# Side-chain replacements in a minibinder against a FlbD family protein

The starting design is a helical minibinder of 91 residues that lays its second and third helices against a flagellar FlbD family protein from Halanaerobium.

Target sequence: MIKLTRTSGKEFILNADLIVEVQETPDTVISLTNGKKLLVKDSADDIINKVIGYRQEIMTGICRTGERS

Starting binder sequence: SPQAKAVRAHMATLQDLLDNGTGPARGLRMAFNAHATSALDILNDMQVEAKREGKSDKVFQAIDRLEDRLDDILVPLFKKIERMAEAEAHQ

A model of the two together, with the target as the first chain:
């Protein structure tokens, strides 16, 4: 899950695994697997970094069980 | 509706995680992701179905209010889990 901000300024939570594509023209539009489109204040680069951070947290959590003896 | 009832059931579980949830952060995050995903998908389906059926603005406003209530739980819970994960990483 990642935290994003609607164009209204309201924060919300999105399942990053449902993202099909992110476009900037110049507004950031997220297309979801269910065909919905979301308008957000976050830049495409911000979203990419949040998705990477989320996926790294999952992978680190798995590896960390073996490292914290 | 059955969908709204299901969303509220997920919200009740998420509220309990916010109020009473404890570490490890990974376990809390897994529960958060499961319930948040289910609740958000149901709300998405409610909006799609309401649009297809030509429902009134009152129906969309009710769905929007339910989504806002869910976000009021999800956002602080997400932040709580982030703080717990950071604290665990520094111990």
């Amino acid at each position: 899950m990642i935290k994003l901000t609607r164009t209204s300024g309201k924060e919300f939570i999105l399942n990053a695994d449902l993202i099909v594509e992110v476009q900037e023209t110049p507004d950031t539009v997220i297309s979801l697997t269910n065909g919905k489109k979301l308008l957000v204040k976050d830049s495409a680069d911000d979203i990419i970094n949040k998705v990477i951070g989320y996926r790294q947290e999952i992978m680190t959590g798995i590896c960390r069980t073996g490292e914290r003896s | 509706s059955p969908q709204a009832k299901a969303v509220r059931a997920h919200m009740a579980t998420l509220q309990d995680l916010l109020d009473n949830g404890t570490g490890p952060a990974r376990g809390l995050r897994m529960a958060f992701n499961a319930h948040a995903t289910s609740a958000l998908d149901i709300l998405n389906d409610m909006q799609v179905e309401a649009k297809r059926e030509g429902k009134s603005d009152k129906v969309f406003q009710a769905i929007d209010r339910l989504e806002d209530r869910l976000d009021d739980i999800l956002v602080p819970l997400f932040k709580k889990i982030e703080r717990m994960a950071e604290a665990e990483a520094h111990q």

On binder helix 2, F32, A36 and L40 gather around the target's N-terminal M1. Toward one end of that helix R29 rests against target E57, and toward the other N44 and Q47 hydrogen-bond to target N34 and K36. Helix 3 runs along the target strand E11 to I13, presenting D71, L74, V75, F78 and K79, the last two also reaching target K3. All structures and effects on binding described here are computed by a prediction model rather than measured.

## 1. L74→V + E88→Y

This pair ranks worse than the starting design. Binder L74 lies against target I13, whereas E88 has no consistent partner, and the variant cannot be placed on the target with confidence. A shorter valine may fall short of I13, but the step does not separate the two replacements.

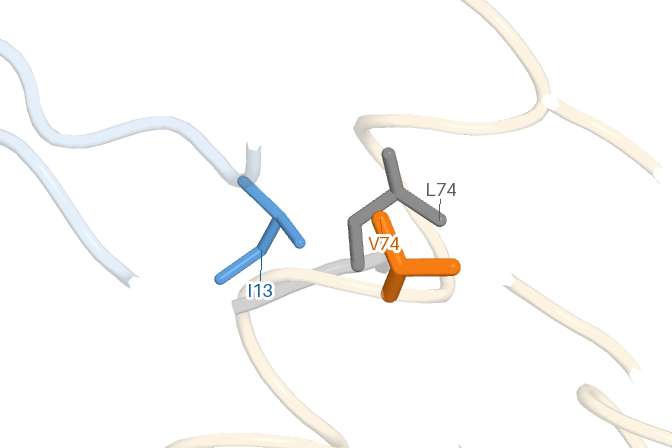
L74→V beside target I13, with the old side chain in gray, the new one in orange and the target's residues in blue. These views use one predicted model apiece and draw its polar contacts as dashes; only those that persist from model to model count as bonds in the text.

## 2. N33→Q + D41→S

Predicted binding is essentially unchanged, so the starting design remains the running best. Glutamine at binder position 33 only grazes target M1 and Y54, as asparagine does, and serine at 41 gives up a marginal contact with target L18. Both positions appear to have little to lose here.

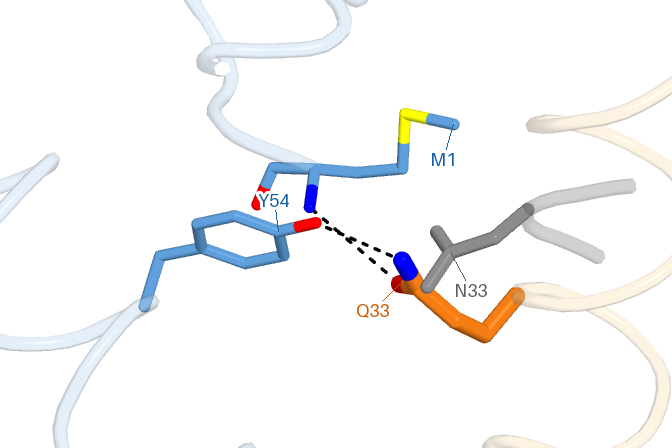
N33→Q near target M1 and Y54.

## 3. A36→Y

The calculation strongly disfavors this replacement. Binder A36 sits directly against target M1, and with tyrosine there the model finds no reliable arrangement of the complex. A space that suits a methyl group probably cannot take an aromatic ring.

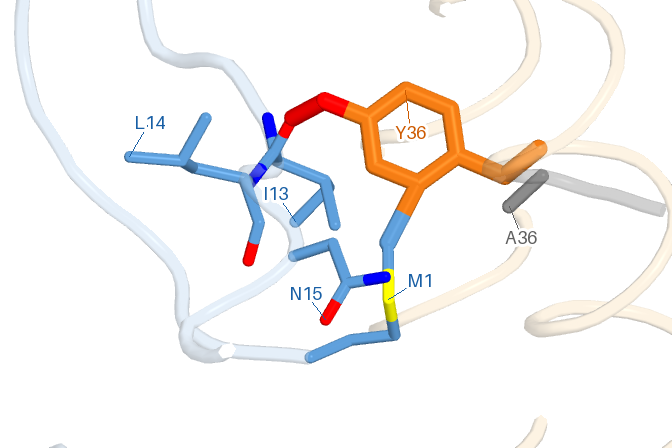
A36→Y with target M1, I13, L14 and N15.

## 4. A36→M

Methionine is also predicted to diminish binding sharply. The close fit of alanine against target M1 again gives way to an uncertain placement. Since a flexible nonpolar chain fares poorly as well as a rigid ring, size is the likely problem.

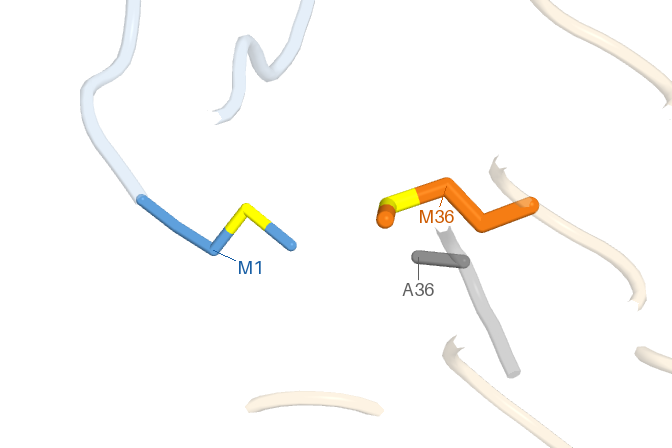
A36→M next to target M1.

## 5. V75→W

This variant ranks far worse than the running best. Binder V75 nestles against target E11 and I13, while the tryptophan variant has no dependable docking. Helix and strand presumably lie too close here to admit an indole.

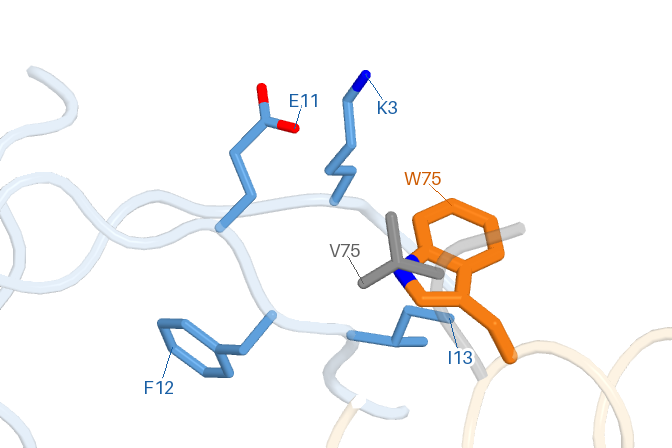
V75→W with target K3, E11, F12 and I13.

## 6. F78→W

Tryptophan at 78 is predicted to boost binding greatly and enters the running best. Phenylalanine touches target K3 and I13; the larger ring keeps both and extends to M1 and I2, plausibly covering a nonpolar patch more completely. Helix 2 gains contacts too: binder D41 hydrogen-bonds to target N15, and binder N44 meets target L18 and hydrogen-bonds to T33.

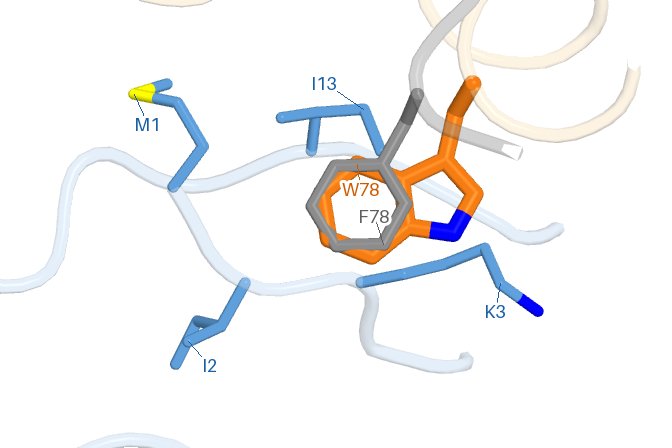
F78→W with target M1, I2, K3 and I13.

## 7. D71→Q

This replacement is strongly favored by the calculation and is carried forward alongside W78. In the running best, binder D71 forms a salt bridge with target R6. Glutamine instead lies against target F12 and hydrogen-bonds to the backbone of I13. A neutral amide can both donate and accept hydrogen bonds, which suits an exposed strand backbone. That fit seems to outweigh the loss of the R6 pairing and of another salt bridge, between binder E67 and target K36.

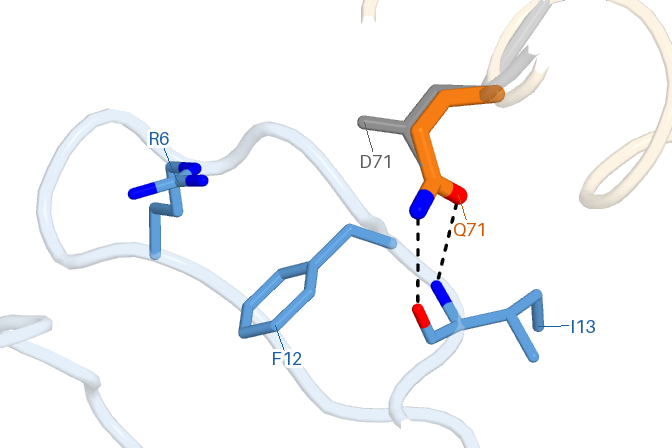
D71→Q with target R6, F12 and I13.

## 8. N44→T + Q71→N

Together these are computed to be highly unfavorable. Threonine at binder position 44 still touches target L18 and N34 but loses the hydrogen bonds to T33 and N34. Asparagine at 71 keeps both the F12 contact and the bond to the I13 backbone. Elsewhere, binder L40 gains contact with target I13, and Q47 trades packing against target N34 for a hydrogen bond. The missing bonds at 44 are a reasonable suspect, though the shorter amide at 71 could also contribute.

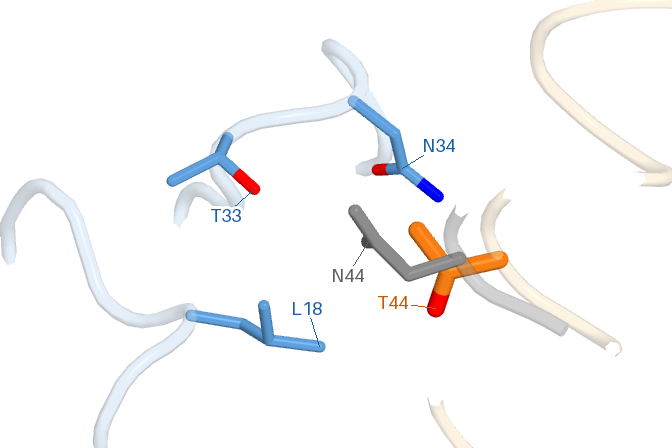
N44→T with target L18, T33 and N34.

## 9. W78→L

Leucine ranks worse than the running best. Where tryptophan spans target M1, I2, K3 and I13, leucine reaches only K3. Hydrophobic character alone seems insufficient, and the breadth of a ring probably matters.

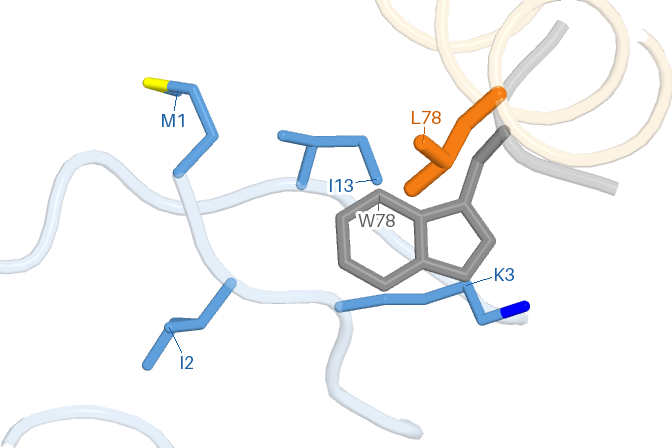
W78→L with target M1, I2, K3 and I13.

## 10. L40→K + W78→R

The pair is predicted to diminish binding severely. Binder L40 lightly brushes target M1, I13, L14, N15 and L18, and W78 covers the neighboring patch; the variant yields no trustworthy complex. Both replacements bring positive charge to a largely nonpolar surface, with arginine also near target K3, so either or both could be responsible.

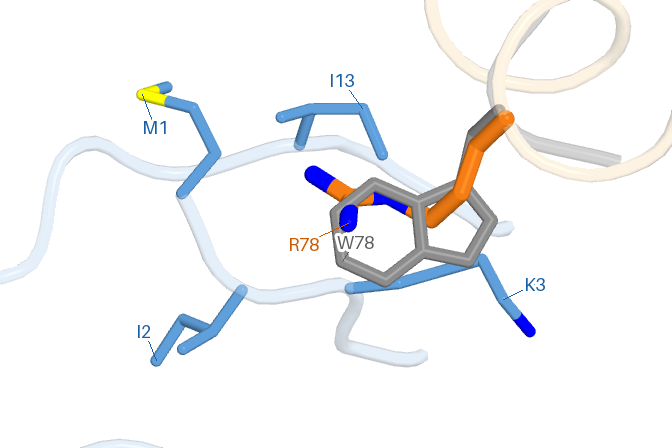
W78→R, with the variant laid onto the earlier design's pose, beside target M1, I2, K3 and I13.

## 11. F32→I

Isoleucine is disfavored by the calculation. Binder F32 presses against target M1 and I13, whereas the shorter, branched side chain scarcely reaches M1. A salt bridge appears between binder E82 and target K3, but it apparently does not make up for the lost packing.

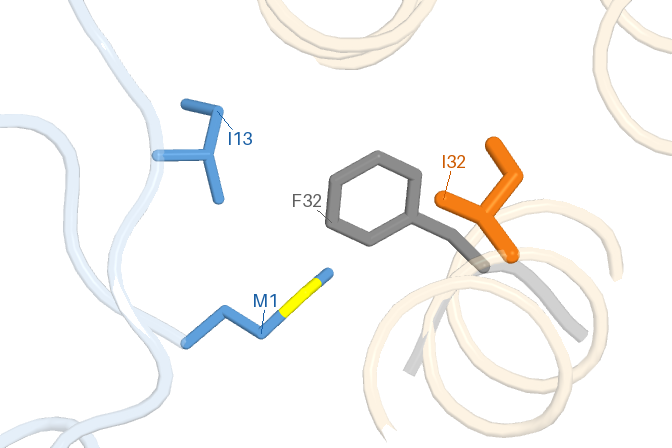
F32→I with target M1 and I13.

## 12. T37→S + W78→F

This combination ranks about level with the running best and is not kept. Serine at binder position 37 stays in faint contact with target M1 and N15, losing a slight touch on Y54, while phenylalanine at 78 retreats to target K3 and I13. Given the large effect in step 6, a penalty would be expected. Serine may compensate, or tryptophan may matter less once Q71 is present; the contacts do not settle it.

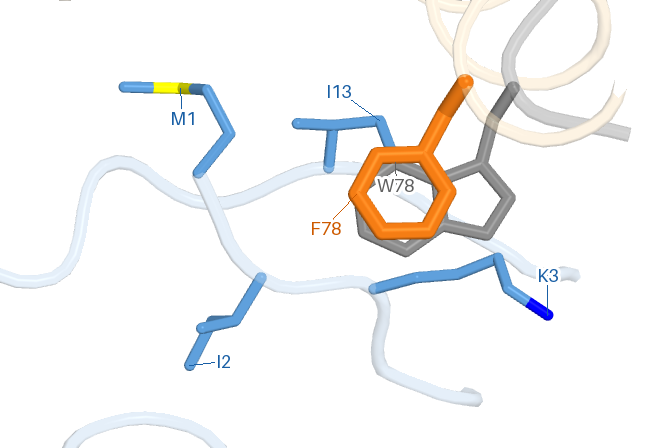
W78→F with target M1, I2, K3 and I13.

## 13. V75→F

Phenylalanine here is computed to be very unfavorable. Valine fits against target E11, F12 and I13, but the ring contacts K3 and E11 instead. Binder K79 also loses its salt bridge to target E11, although L40 picks up target N15. Taken with step 5, this suggests that position 75 has room only for a compact side chain.

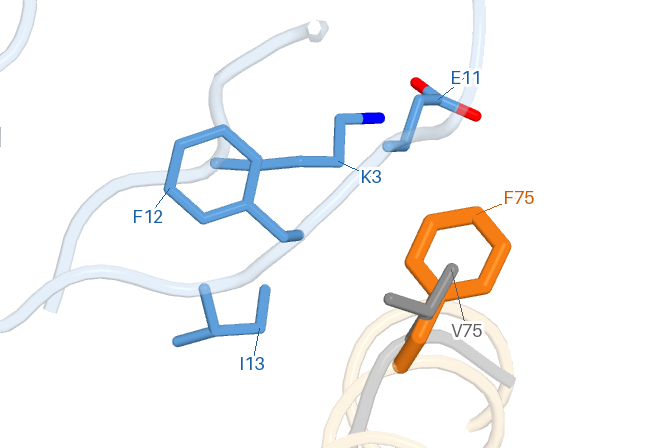
V75→F with target K3, E11, F12 and I13.

## 14. Q71→M

Methionine at 71 is predicted to diminish binding. It lies against target F12 and I13, and binder E67 regains its salt bridge with target K36, but the hydrogen bond to the I13 backbone is gone. Because the two side chains are similar in length, the comparison points to the amide as the useful feature.

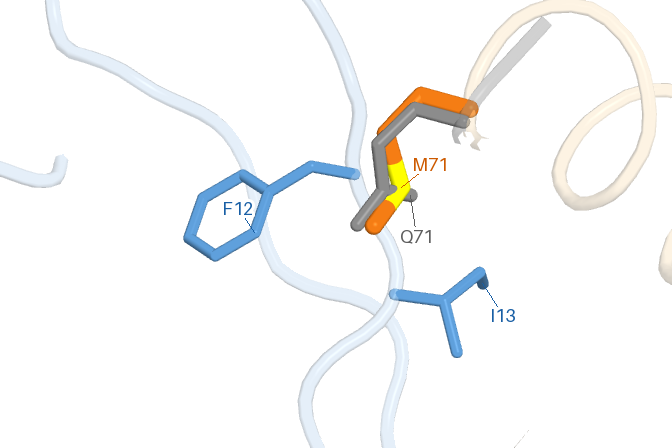
Q71→M with target F12 and I13.

## 15. K79→Y

The calculation is indifferent to this replacement, and lysine stays. Binder K79 forms a salt bridge with target E11, while tyrosine rests against K3 and E11 and hydrogen-bonds to both. The two sets of interactions appear to be worth about the same.

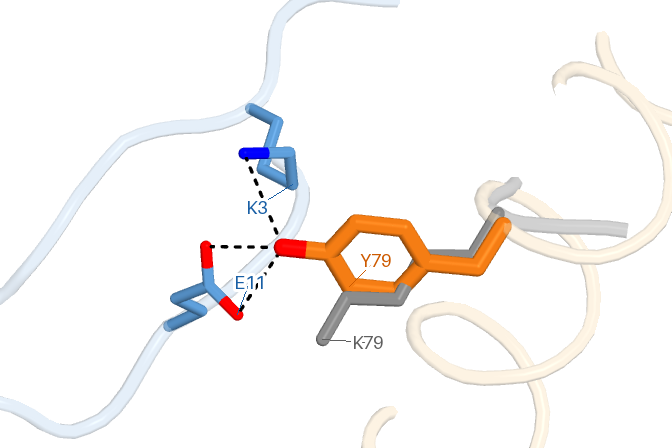
K79→Y with target K3 and E11.

## 16. R8→K

The ranking hardly moves, leaving the running best as it is. Position 8 is on binder helix 1, and neither side chain makes a persistent contact with the target. Little effect is expected from an exchange that preserves charge away from the interface.

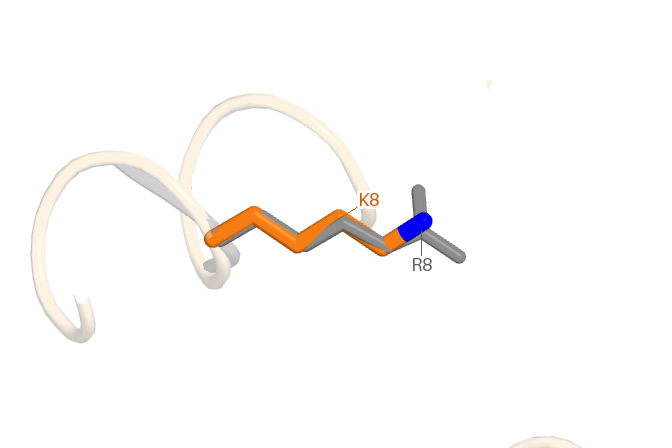
R8→K, with no target residue close enough to be drawn.

## 17. T37→S + D41→R

This pair ranks better and becomes the running best. Binder T37 only skims target M1, N15 and Y54, whereas S37 makes a backbone-mediated hydrogen bond with N15. At binder position 41, arginine exchanges aspartate's hydrogen bond to N15 for a salt bridge with target D17.

Along the same helix, N33 now meets target Y54 and hydrogen-bonds to E57, and L40 settles against target I13, while N44 loses its hydrogen bond to target N34. The new charge pair is an attractive explanation, but neither replacement is tested alone, so the credit belongs to both together.

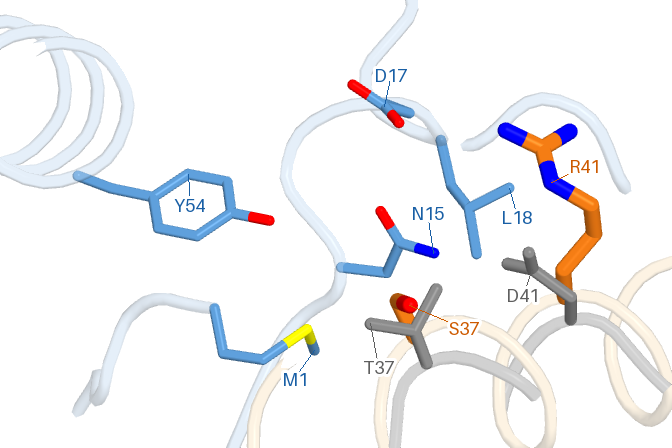
T37→S + D41→R with target M1, N15, D17, L18 and Y54.

## The final design and what the target wants

The best design overall carries T37→S + D41→R + D71→Q + F78→W. It ranks far better than the start, and its interface is predicted with confidence.

Final binder sequence: SPQAKAVRAHMATLQDLLDNGTGPARGLRMAFNAHASSALRILNDMQVEAKREGKSDKVFQAIDRLEDRLQDILVPLWKKIERMAEAEAHQ

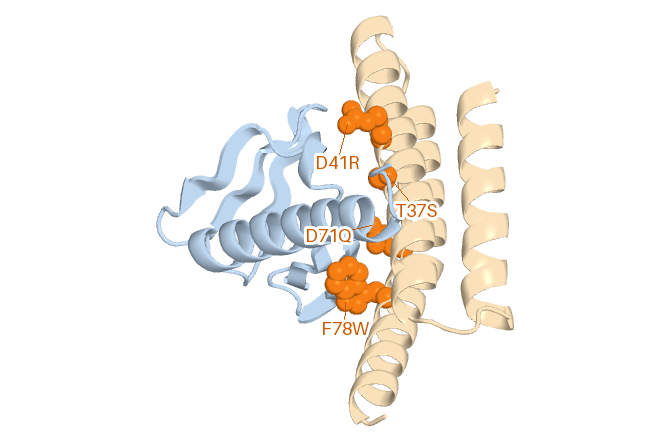
The whole final complex, with the target in pale blue, the binder in pale orange and the side chains that differ from the start as orange spheres.

The predictions favor a closely fitted nonpolar core around target M1 and I13. On the binder, that means aromatic rings at 32 and 78, a small alanine at 36 and a compact valine at 75. Tryptophan is the best-supported choice at 78, although phenylalanine ranks similarly when accompanied by S37 and Q71. Leucines at 40 and 74 complete the core, though each is varied only as part of a pair.

Around that core, the calculation prefers polar side chains matched to specific partners. Binder Q71 offers an amide to the target's I13 backbone, N44 bonds to the target loop at T33, and S37 and R41 together engage target N15 and D17. Binder position 79 accepts either lysine or tyrosine opposite target E11.

The predictions argue against bulk at binder positions 36 and 75, aliphatic replacements for the rings at 32 and 78, and loss of the amide at 71. They also disfavor positive charges introduced together at 40 and 78, and threonine at 44 combined with asparagine at 71.